Researcher: The target is the NUDIX domain-containing protein from Enterococcus gallinarum, and the binder is a nanobody. Residues are numbered sequentially along each chain.

Target sequence: MDEKLYFSYVVIITKYKGKYLFVKHKDRETFEIPGGKIDPGETAYEAAKRELFEETGALLFSVQKIFYYEVSTSSKTDYGIVFVSDITKKGMS

Starting nanobody: QVQLQESGGGLVQAGSSLRLACAATGSNFSLFNMGWYRQAPGKQRGMVAIIDILGNTNYADSVKGRFTISRDNAKNTVYLQMNSLKPEDTATYYCHALDLGKRDHHGRPGDYWGQGTQVTVSS

Computed backbone of the complex, before any changes:
């Protein structure tokens, strides 16, 4: 409960077949590490899994928290959480 | 306000090397995902190399093995070492930063570009 209110963003440093994945959204010019906002009612872990699937097509993977950091965006202190992931199987993304 | 300033471009002969640098000011560089992009006349800007906050990298196939991106967080600077330059590497090179520590009204990381530095490779 309190943890959900404390964290607003996830970032997933993602490896697949020995290489680090960066994603390019079709409306965007740049490549980014997978991530996004934590949705209402999600834990940070649930958000990381959802973002990873949505952005990379990951089907079988590990997800592990490694650290968090402050984000400057609001009157409240927000945080982002960095996860690492090793994808062992993915579909078409 | 994040500002990025590229340097190190110029006119060189094919086979030569250049080292580009991009100095960042105005925020916590250790939380920046950094990249180099390039644009030749008549083409869209394309990714050359990217480096994340932990130092993991990715490269366009056309530069793999010849170019190396690196970062020095103590100097707030990202570099692009360009070896074995070819005429097709001729372009304006842009430094790009994605600031994971600052978010806009939509929750997007701050997205910043330098003004570009010209690299021209003659045959």
């Amino acid at each position: 409960m309190d943890e959900k209110l404390y964290f607003s963003y996830v970032v997933i440093i993602t490896k697949y077949k020995g290489k680090y994945l960066f994603v390019k959204h079709k409306d965007r010019e740049t490549f980014e590490i997978p991530g996004g906002k934590i949705d209402p009612g999600e834990t940070a872990y649930e958000a990381a899994k959802r973002e990873l699937f949505e952005e990379t097509g990951a089907l079988l993977f590990s997800v592990q928290k490694i650290f968090y950091y402050e984000v400057s965006t609001s009157s409240k202190t927000d945080y982002g959480i960095v996860f690492v992931s090793d994808i062992t199987k993915k579909g078409m993304s | 306000q994040v500002q990025l300033q590229e340097s190190g471009g110029g006119l060189v002969q094919a086979g030569s090397s250049l080292r580009l640098a991009c100095a960042a000011t105005g925020s916590n560089f250790s939380l920046f995902n950094m990249g180099w992009y390039r644009q030749a006349p008549g083409k869209q800007r394309g990714m050359v190399a990217i480096i994340d906050i932990l130092g993991n990298t990715n490269y366009a196939d056309s530069v793999k093995g010849r170019f190396t991106i690196s970062r020095d967080n103590a100097k707030n600077t990202v570099y692009l070492q360009m070896n074995s330059l070819k005429p097709e590497d001729t372009a304006t090179y842009y430094c790009h930063a994605l600031d994971l520590g600052k978010r806009d009204h939509h929750g997007r990381p701050g997205d910043y570009w330098g003004q570009g530095t010209q690299v021209t490779v003659s045959s």

All structures here are computed models, and whether a change strengthens, weakens or leaves binding alone is likewise a computed judgement, not a measurement. Let's begin in CDR2 with Asn56→Val, which swaps a polar side chain for a greasy one of similar size. How does it fare?

Modeller: It is a plain predicted loss, so the starting design remains the baseline. Asn56 lies against the target's Tyr20, and Val56 still does. Nearby, though, the binder's Asn58 loses the hydrogen bond from its side chain to the backbone of Tyr20, and Leu100 and Arg108 in CDR3 each lose a contact. One possible reason is that valine offers no polar group beside the tyrosine.

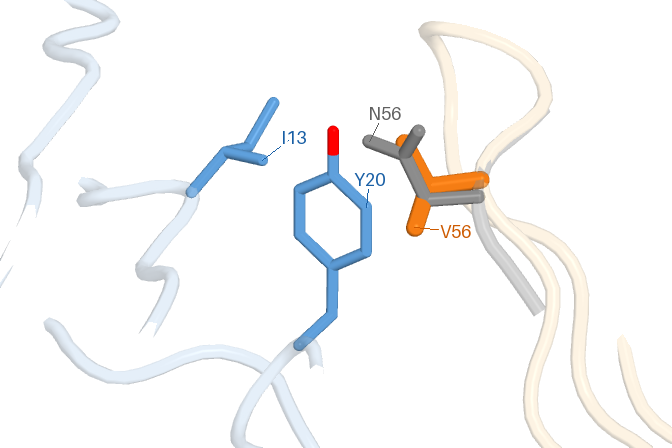
Asn56→Val beside the target's Ile13 and Tyr20, with the old side chain in gray, the new one in orange and the target in blue. Throughout, dashed lines are the polar contacts of just the one model drawn; the text follows the consensus of the predictions, so the two can differ.

Researcher: Now CDR3, with two neighbours altered together: Gly101→Leu/Lys102→Phe. One adds a side chain where there is none, and the other trades a positive charge for an aromatic ring. What is the outcome?

Modeller: This variant is predicted to bind far more weakly, and the baseline stays. In the baseline, the backbone of Gly101 hydrogen-bonds with the backbone of the target's Ser72, while Lys102 only grazes that residue. The model of the variant finds no reliable placement on the target, so there are no new contacts to read. Leucine's bulk at a glycine position may be the problem, but this pair cannot say which change is responsible.

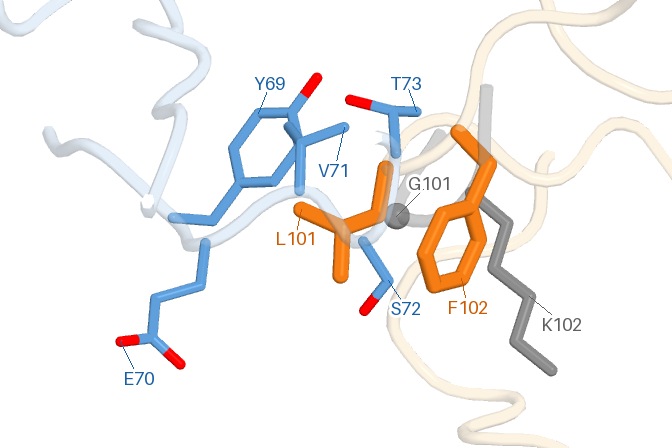
Gly101→Leu/Lys102→Phe laid onto the earlier design's pose, near the target's Tyr69, Glu70, Val71, Ser72 and Thr73.

Researcher: Further along CDR3, consider Arg108→Ser, which shortens the side chain and removes its charge. Does that help or hurt?

Modeller: A large predicted loss follows, and the baseline is kept. Arg108 lies against the target's Arg28, although both are positively charged. Ser108 hardly reaches Arg28 at all. Removing a like charge might sound helpful, but the result suggests that arginine's length matters more here than any repulsion.

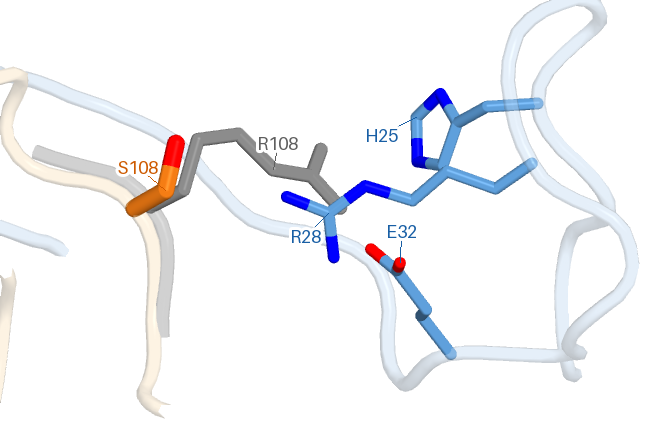
Arg108→Ser, with the target's His25, Arg28 and Glu32.

Researcher: Back in CDR2, what about Leu54→Tyr? It exchanges a compact greasy side chain for a larger aromatic one with a hydroxyl.

Modeller: The variant is predicted to bind far more weakly, so the baseline is unchanged. Leu54 rests on the target's Ile13, one greasy side chain against another. With tyrosine, the model no longer settles on a dependable pose. Tyrosine is probably too large or too polar for the space leucine fills.

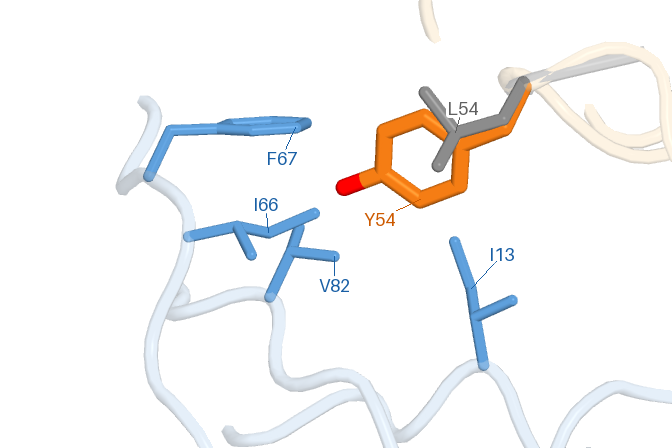
Leu54→Tyr laid onto the earlier design's pose, near the target's Ile13, Ile66, Phe67 and Val82.

Researcher: Thr57→Trp is also in CDR2, and it is a big step up in size. What does the prediction say?

Modeller: It gives a plain predicted gain, and this variant becomes the new baseline. Thr57 has no steady contact with the target, and Trp57 makes only glancing ones with Tyr20 and Phe22. Elsewhere, the backbone of the binder's Arg103 gains a hydrogen bond with the backbone of Ser72. Those contacts are too slight to explain the gain with any confidence.

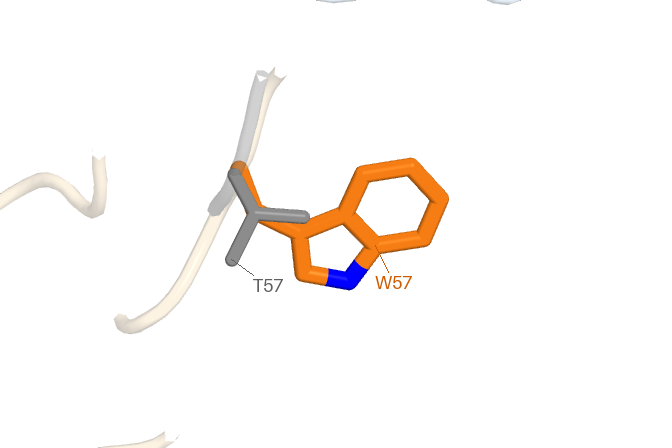
Thr57→Trp, at a position where no target residue is close enough to be drawn.

Researcher: With Trp57 in place, take Leu98→Ile in CDR3. The two side chains are equally greasy and differ only in shape. Is there any effect?

Modeller: Predicted binding is essentially unchanged, and the baseline carries on with Leu98. Either side chain lies against the target's Glu32. Some contacts elsewhere do disappear: Arg45 no longer rests on Glu29, the backbone of Leu100 loses its hydrogen bond to Tyr69, and Arg108 moves off Arg28. The similarity of the two side chains is the likeliest reason for so small an effect.

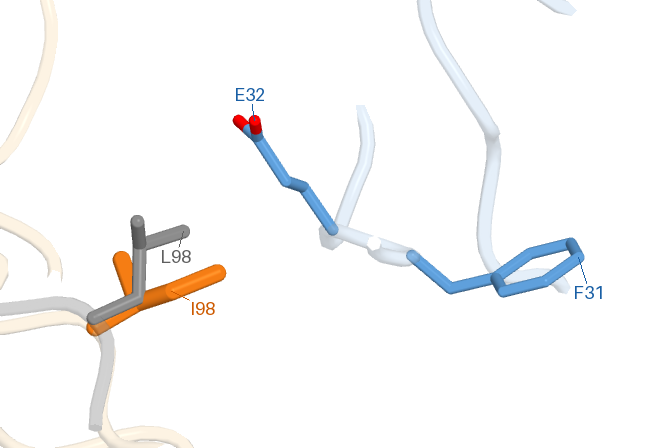
Leu98→Ile, with the target's Phe31 and Glu32.

Researcher: Position 56 again, now with Asn56→Ser, which is smaller but still polar. How does it compare?

Modeller: It comes out about level with the baseline, which keeps Asn56. In the current baseline, Asn56 both touches Tyr20 and hydrogen-bonds to it. Ser56 keeps the touch but not the hydrogen bond, while the neighbouring Asp52 picks up a contact with the target's Ile13. A small, uncharged polar side chain seems to be enough here, even without that hydrogen bond.

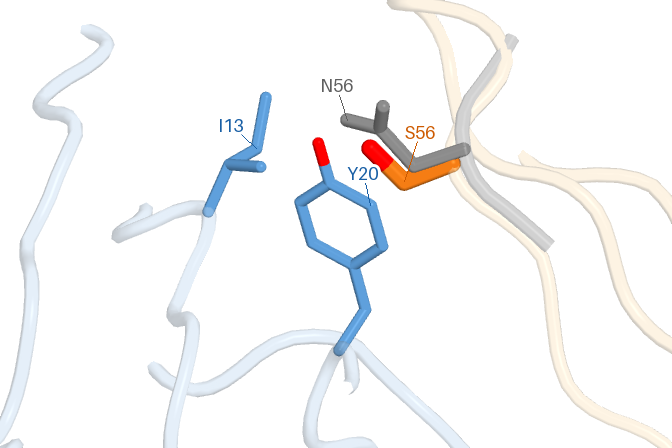
Asn56→Ser, with the target's Ile13 and Tyr20.

Researcher: Next is a CDR3 pair, His96→Tyr/Gly101→Val. Both side chains grow. What happens?

Modeller: A large predicted loss, with the baseline retained. His96 normally lies against the target's Thr30, and Gly101 pairs backbone to backbone with Ser72. For this variant the model gives no trustworthy pose, so neither contact can be followed. Added bulk at Gly101 is again a plausible cause, but His96 changes too, and the two effects cannot be separated.

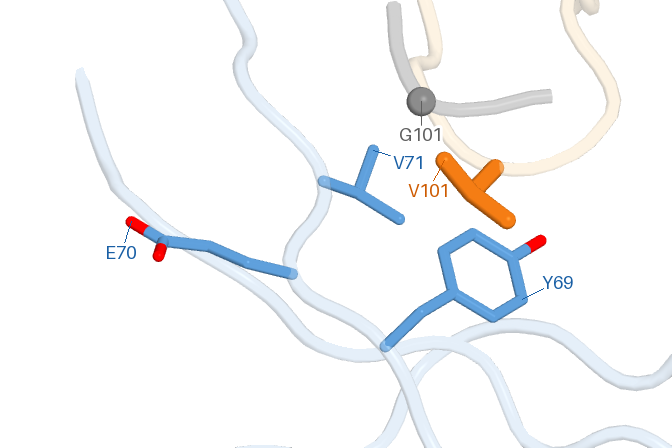
Gly101→Val laid onto the earlier design's pose, near the target's Tyr69, Glu70 and Val71.

Researcher: Could an aromatic ring do well next to a tyrosine? Asn56→Phe puts that to the test.

Modeller: The variant is predicted to bind more weakly, by a plain margin, and Asn56 stays in the baseline. Phe56 still touches Tyr20 and adds a contact with Ile13, but the hydrogen bond to Tyr20 is gone. As with valine, the likely drawback is the lack of any polar group, and the extra greasy contact does not appear to make up for it.

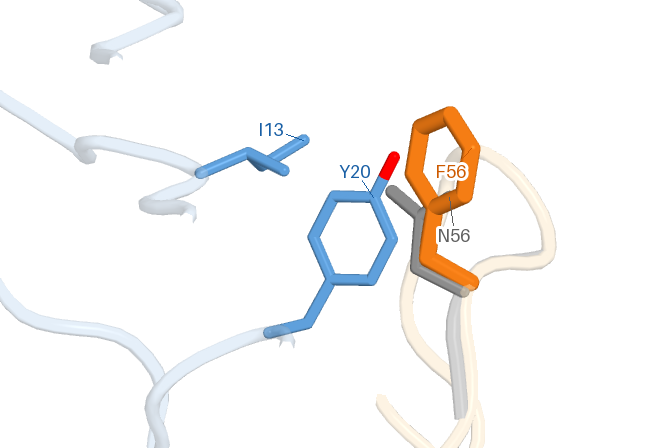
Asn56→Phe, with the target's Ile13 and Tyr20.

Researcher: Leu31→Arg/Gly101→Glu brings in two charges at once, a positive one in CDR1 and a negative one in CDR3. What is the result?

Modeller: Predicted binding falls sharply, and the baseline does not move. The contacts look respectable on paper: Arg31 lies against Tyr69 just as Leu31 does, and Glu101 also touches Tyr69 while keeping its backbone hydrogen bond with Ser72. The backbone of Pro109 even gains a hydrogen bond to the target's Arg28, though Arg103 loses its backbone hydrogen bond with Ser72. Placing charges where the baseline has none may be what costs so much, but the pair does not show which one matters.

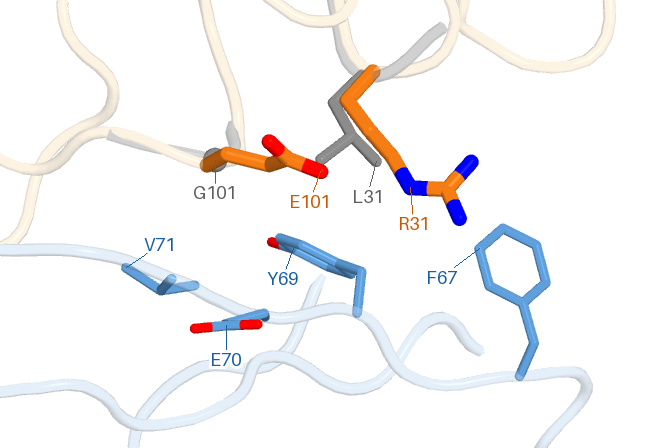
Leu31→Arg/Gly101→Glu, with the target's Phe67, Tyr69, Glu70 and Val71.

Researcher: Now Ile50→Val/Lys102→Phe, a slight trim in CDR2 joined to a charge-for-ring swap in CDR3. Where does it land?

Modeller: This is a plain predicted gain, and both changes enter the baseline. Val50 holds the contact with the target's Phe22 that Ile50 makes. Phe102 now lies against Ser72, which Lys102 scarcely reaches, and Ile53 gains a contact with Phe67. There are losses as well: Leu100 and Arg103 each give up a hydrogen bond to Tyr69, and Arg108 leaves Arg28. The broader contact from Phe102 may contribute, but the two changes arrive together and share the credit.

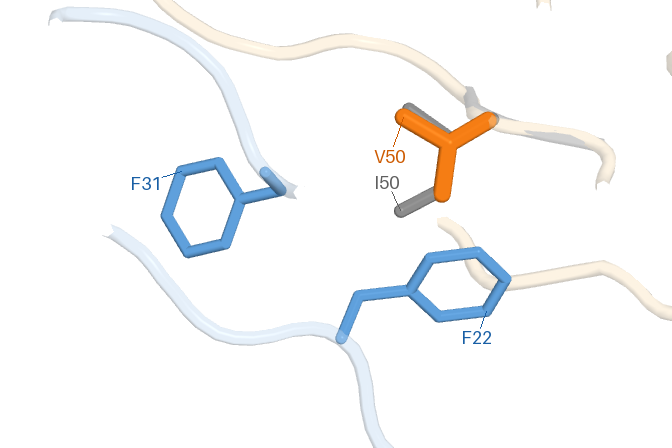
Ile50→Val, with the target's Phe22 and Phe31.

Researcher: Asn56→Arg keeps a polar group at position 56 but adds length and a positive charge. Is that tolerated?

Modeller: No, it is predicted to bind far more weakly, and the baseline keeps Asn56. What is striking is that Arg56 still touches Tyr20 and still hydrogen-bonds to it, so the listed contacts do not account for the drop. Size and charge are what set arginine apart from asparagine and serine, so one or both may be unwelcome here.

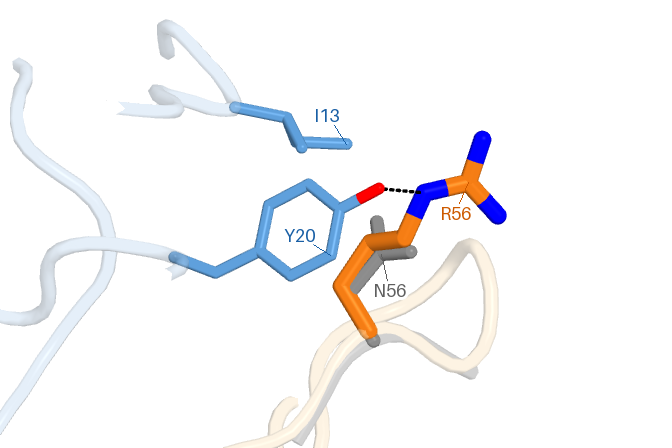
Asn56→Arg, with the target's Ile13 and Tyr20.

Researcher: Then there is Asn56→Tyr/Arg108→Lys. The first brings a ring with a hydroxyl, and the second keeps the positive charge on a different side chain. What is the verdict?

Modeller: A plain predicted loss, so the baseline remains as it was. Tyr56 touches Ile13 and Tyr20 but lacks the hydrogen bond that Asn56 makes. At the other site, Arg108 forms a salt bridge with the target's Asp27 while sitting close to Arg28, whereas Lys108 has no steady contact. Either change could be to blame. If Lys108 contributes, charge alone is not a full substitute for arginine.

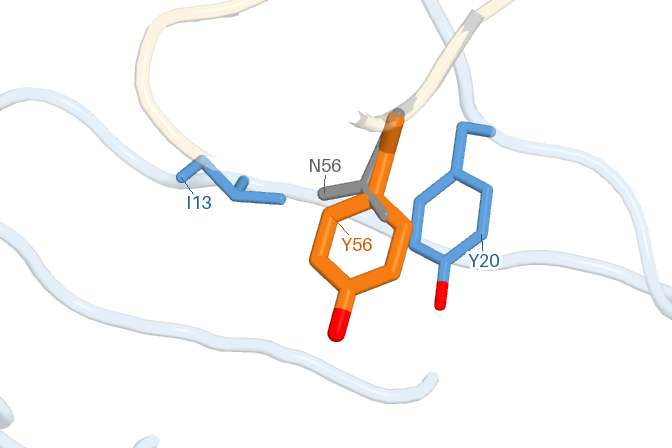
Asn56→Tyr, with the target's Ile13 and Tyr20.

Researcher: Arg103→Met/Gly107→Arg takes a positive charge away from one CDR3 position and puts one in at another. How does that turn out?

Modeller: Very poorly in the prediction: the loss is large and the baseline stands. Arg103 lies against the target's Tyr9 and Val71, and its backbone hydrogen-bonds with that of Ser72. Gly107 only skims Tyr9. The variant's model has no dependable pose, so the fate of those contacts is unknown. Losing arginine's charge and burdening a glycine position with a long side chain are both reasonable suspects, and they remain unseparated.

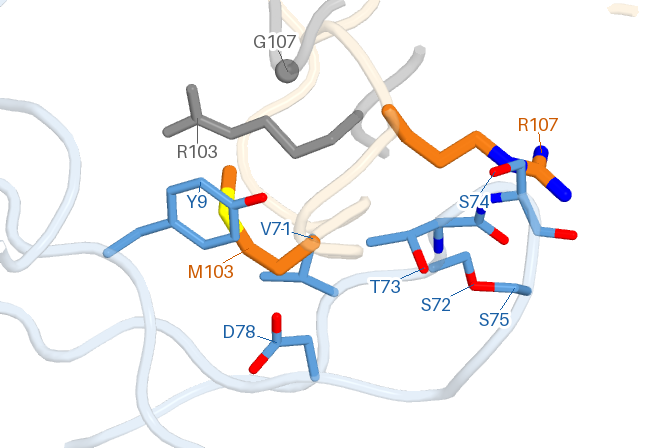
Arg103→Met/Gly107→Arg laid onto the earlier design's pose, near the target's Tyr9, Val71, Ser72, Thr73, Ser74, Ser75 and Asp78.

Researcher: Consider Ile53→Leu/Leu98→Ala, which reshapes one greasy side chain in CDR2 and cuts another short in CDR3. Better or worse?

Modeller: Better, by a plain predicted margin, and the variant becomes the baseline. Ile53 rests on Phe67, while Leu53 spreads lighter touches over the target's Ile13, Ile33 and Phe67. Ala98 gives up the contact with Glu32, and the backbone of Leu100 regains its hydrogen bond to Tyr69. A greasy side chain probably gains little from a charged glutamate, so trimming it may cost little. How the gain divides between the two changes is not known.

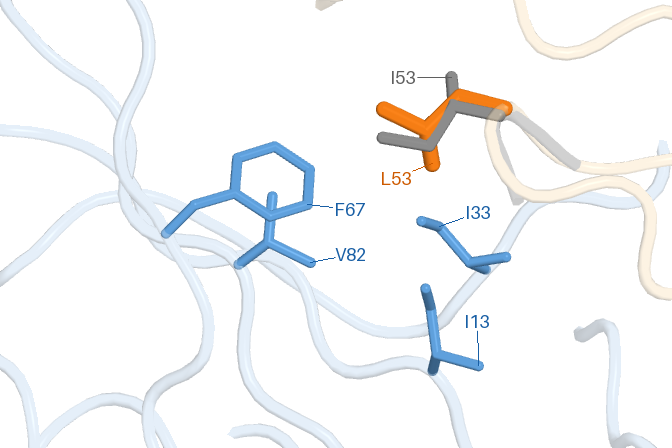
Ile53→Leu, with the target's Ile13, Ile33, Phe67 and Val82.

Researcher: From that baseline, try Leu53→Val/Asn56→Asp, a shorter greasy side chain plus a negative charge. What follows?

Modeller: The variant is predicted to bind far more weakly, and the baseline is kept. Val53 retains only a faint touch on Ile13, and nearby Leu54 loses its contact with Phe67. Asp56, by contrast, keeps both the contact and the hydrogen bond with Tyr20. The shorter valine may give up useful greasy contact, and the new charge may also hurt, but the pair leaves their shares open.

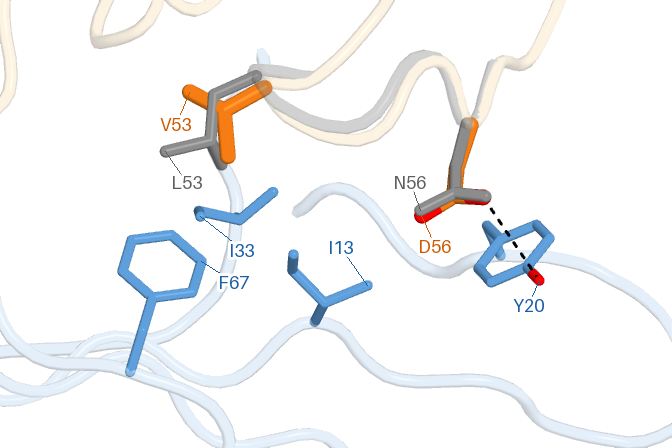
Leu53→Val/Asn56→Asp, with the target's Ile13, Tyr20, Ile33 and Phe67.

Researcher: Gly101→Phe/Arg108→Gly moves bulk from one end of CDR3 to the other. Does the interface adapt?

Modeller: It does rearrange, yet the predicted loss is large and the baseline stays. The whole pose shifts. Phe101 lies against the target's Val71 and Asp78, but position 101 loses its backbone hydrogen bond with Ser72, as does Arg103. Gly108 barely meets Arg28. In return, the binder's Asn33 reaches the target's Ile33, Leu53 settles on Ile13, and Asp111 forms a salt bridge with Arg28. A ring at position 101 may be too bulky for the original pose, though the loss of Arg108 could matter as well.

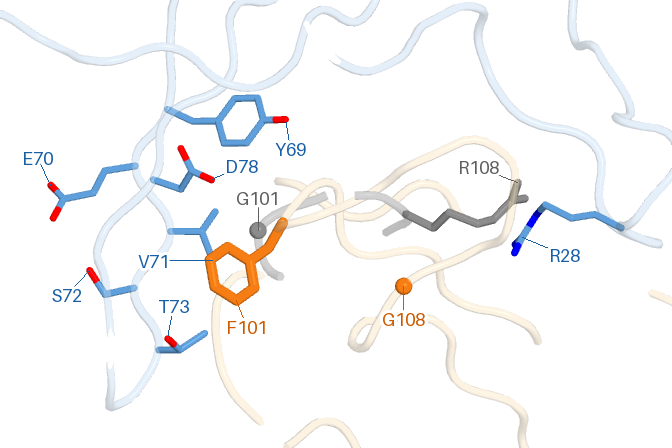
Gly101→Phe/Arg108→Gly, with the target's Arg28, Tyr69, Glu70, Val71, Ser72, Thr73 and Asp78.

Researcher: Val50→Ile/Gly101→Leu restores the original residue at position 50 and places leucine at 101. What does the model make of it?

Modeller: Another large predicted loss, with no change to the baseline. Ile50 keeps the contact with Phe22, and Leu101 even keeps the backbone hydrogen bond with Ser72. The binder's Asn33 and Asp52 gain contacts with the target's Ile33, while Leu54 loses Phe67, and Leu100 and Arg103 lose backbone hydrogen bonds to Tyr69 and Ser72. Since isoleucine sits at position 50 in earlier baselines, suspicion leans towards leucine's bulk at 101, without proof.

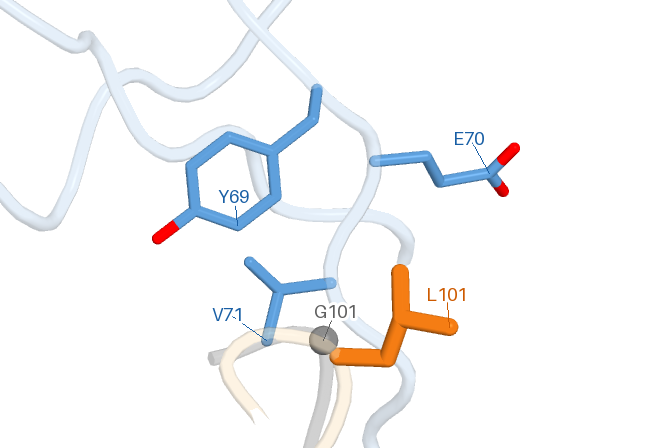
Gly101→Leu, with the target's Tyr69, Glu70 and Val71.

Researcher: And Leu54→Pro, a single change to a smaller, more rigid residue in CDR2?

Modeller: It is predicted to bind far more weakly, so the baseline holds. Leu54 lies against Ile13 and Phe67 in the baseline, and with proline the model finds no pose worth trusting. Proline probably cannot fill the same greasy space, and its rigidity may disturb the loop.

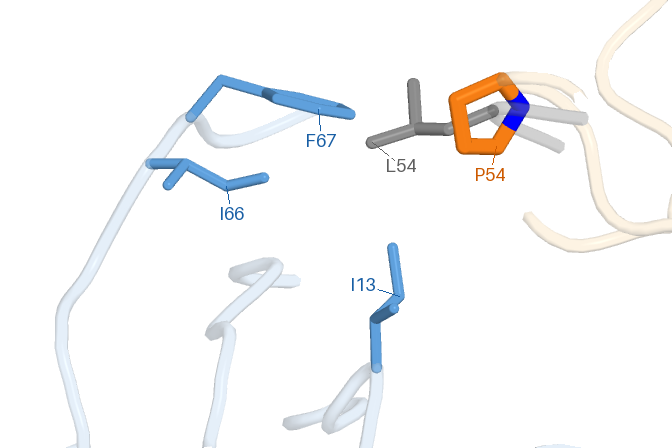
Leu54→Pro laid onto the earlier design's pose, near the target's Ile13, Ile66 and Phe67.

Researcher: Which design stands as the overall best, then?

Modeller: The baseline set by Ile53→Leu/Leu98→Ala. Relative to the start it carries Ile50→Val, Ile53→Leu, Thr57→Trp, Leu98→Ala and Lys102→Phe, and it is predicted to bind far more tightly than the starting design.

Final nanobody: QVQLQESGGGLVQAGSSLRLACAATGSNFSLFNMGWYRQAPGKQRGMVAVIDLLGNWNYADSVKGRFTISRDNAKNTVYLQMNSLKPEDTATYYCHAADLGFRDHHGRPGDYWGQGTQVTVSS

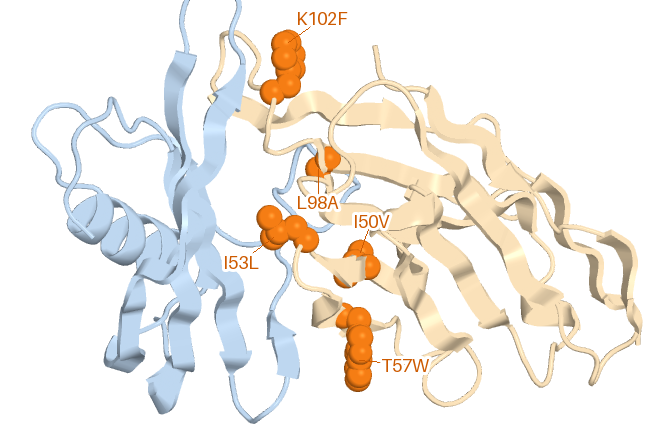
The whole final complex, with the target in pale blue, the nanobody in pale orange and the side chains that differ from the start shown as orange spheres.

Researcher: What does this target want from a binder?

Modeller: The predictions favor a greasy CDR2 tip. Leu54 faces Ile13 and Phe67, and both single replacements, tyrosine and proline, are large predicted losses. Valine or isoleucine at 50 can lie against Phe22, and leucine at 53 belongs to a favored pair.

At position 56, beside Tyr20, they favor a small, uncharged polar side chain: asparagine and serine come out level. Valine and phenylalanine do worse, and arginine much worse. Tyrosine and aspartate also sit in losing variants, but each has a companion change. Tryptophan at 57 helps on its own, for reasons the contacts do not reveal.

In CDR3, keep Gly101 beside Ser72. Every variant with a larger residue there is a large predicted loss, though a second change is always present. Keep Arg108 too: serine alone is a large predicted loss, and the lysine and glycine variants, both paired, also lose. Arg103, against Tyr9 and Val71, looks worth keeping on thinner, paired evidence. Phenylalanine at 102 and alanine at 98 each come from a favored pair, so their separate value is unsettled.

Some contacts are never tested by a change: Tyr37 with Thr30 and Phe31, Arg45 in its salt bridge with Glu29, Asn58 with Tyr20 and Phe22, and Trp113 with Glu29 and Thr30. They persist in the final model, so preserving them is the cautious choice.

What to avoid, then, is bulk at Gly101, a greasy or long charged side chain at 56, and anything but leucine at 54. A retained contact is no guarantee either: Arg56 keeps its hydrogen bond to Tyr20 and is still predicted to bind far more weakly.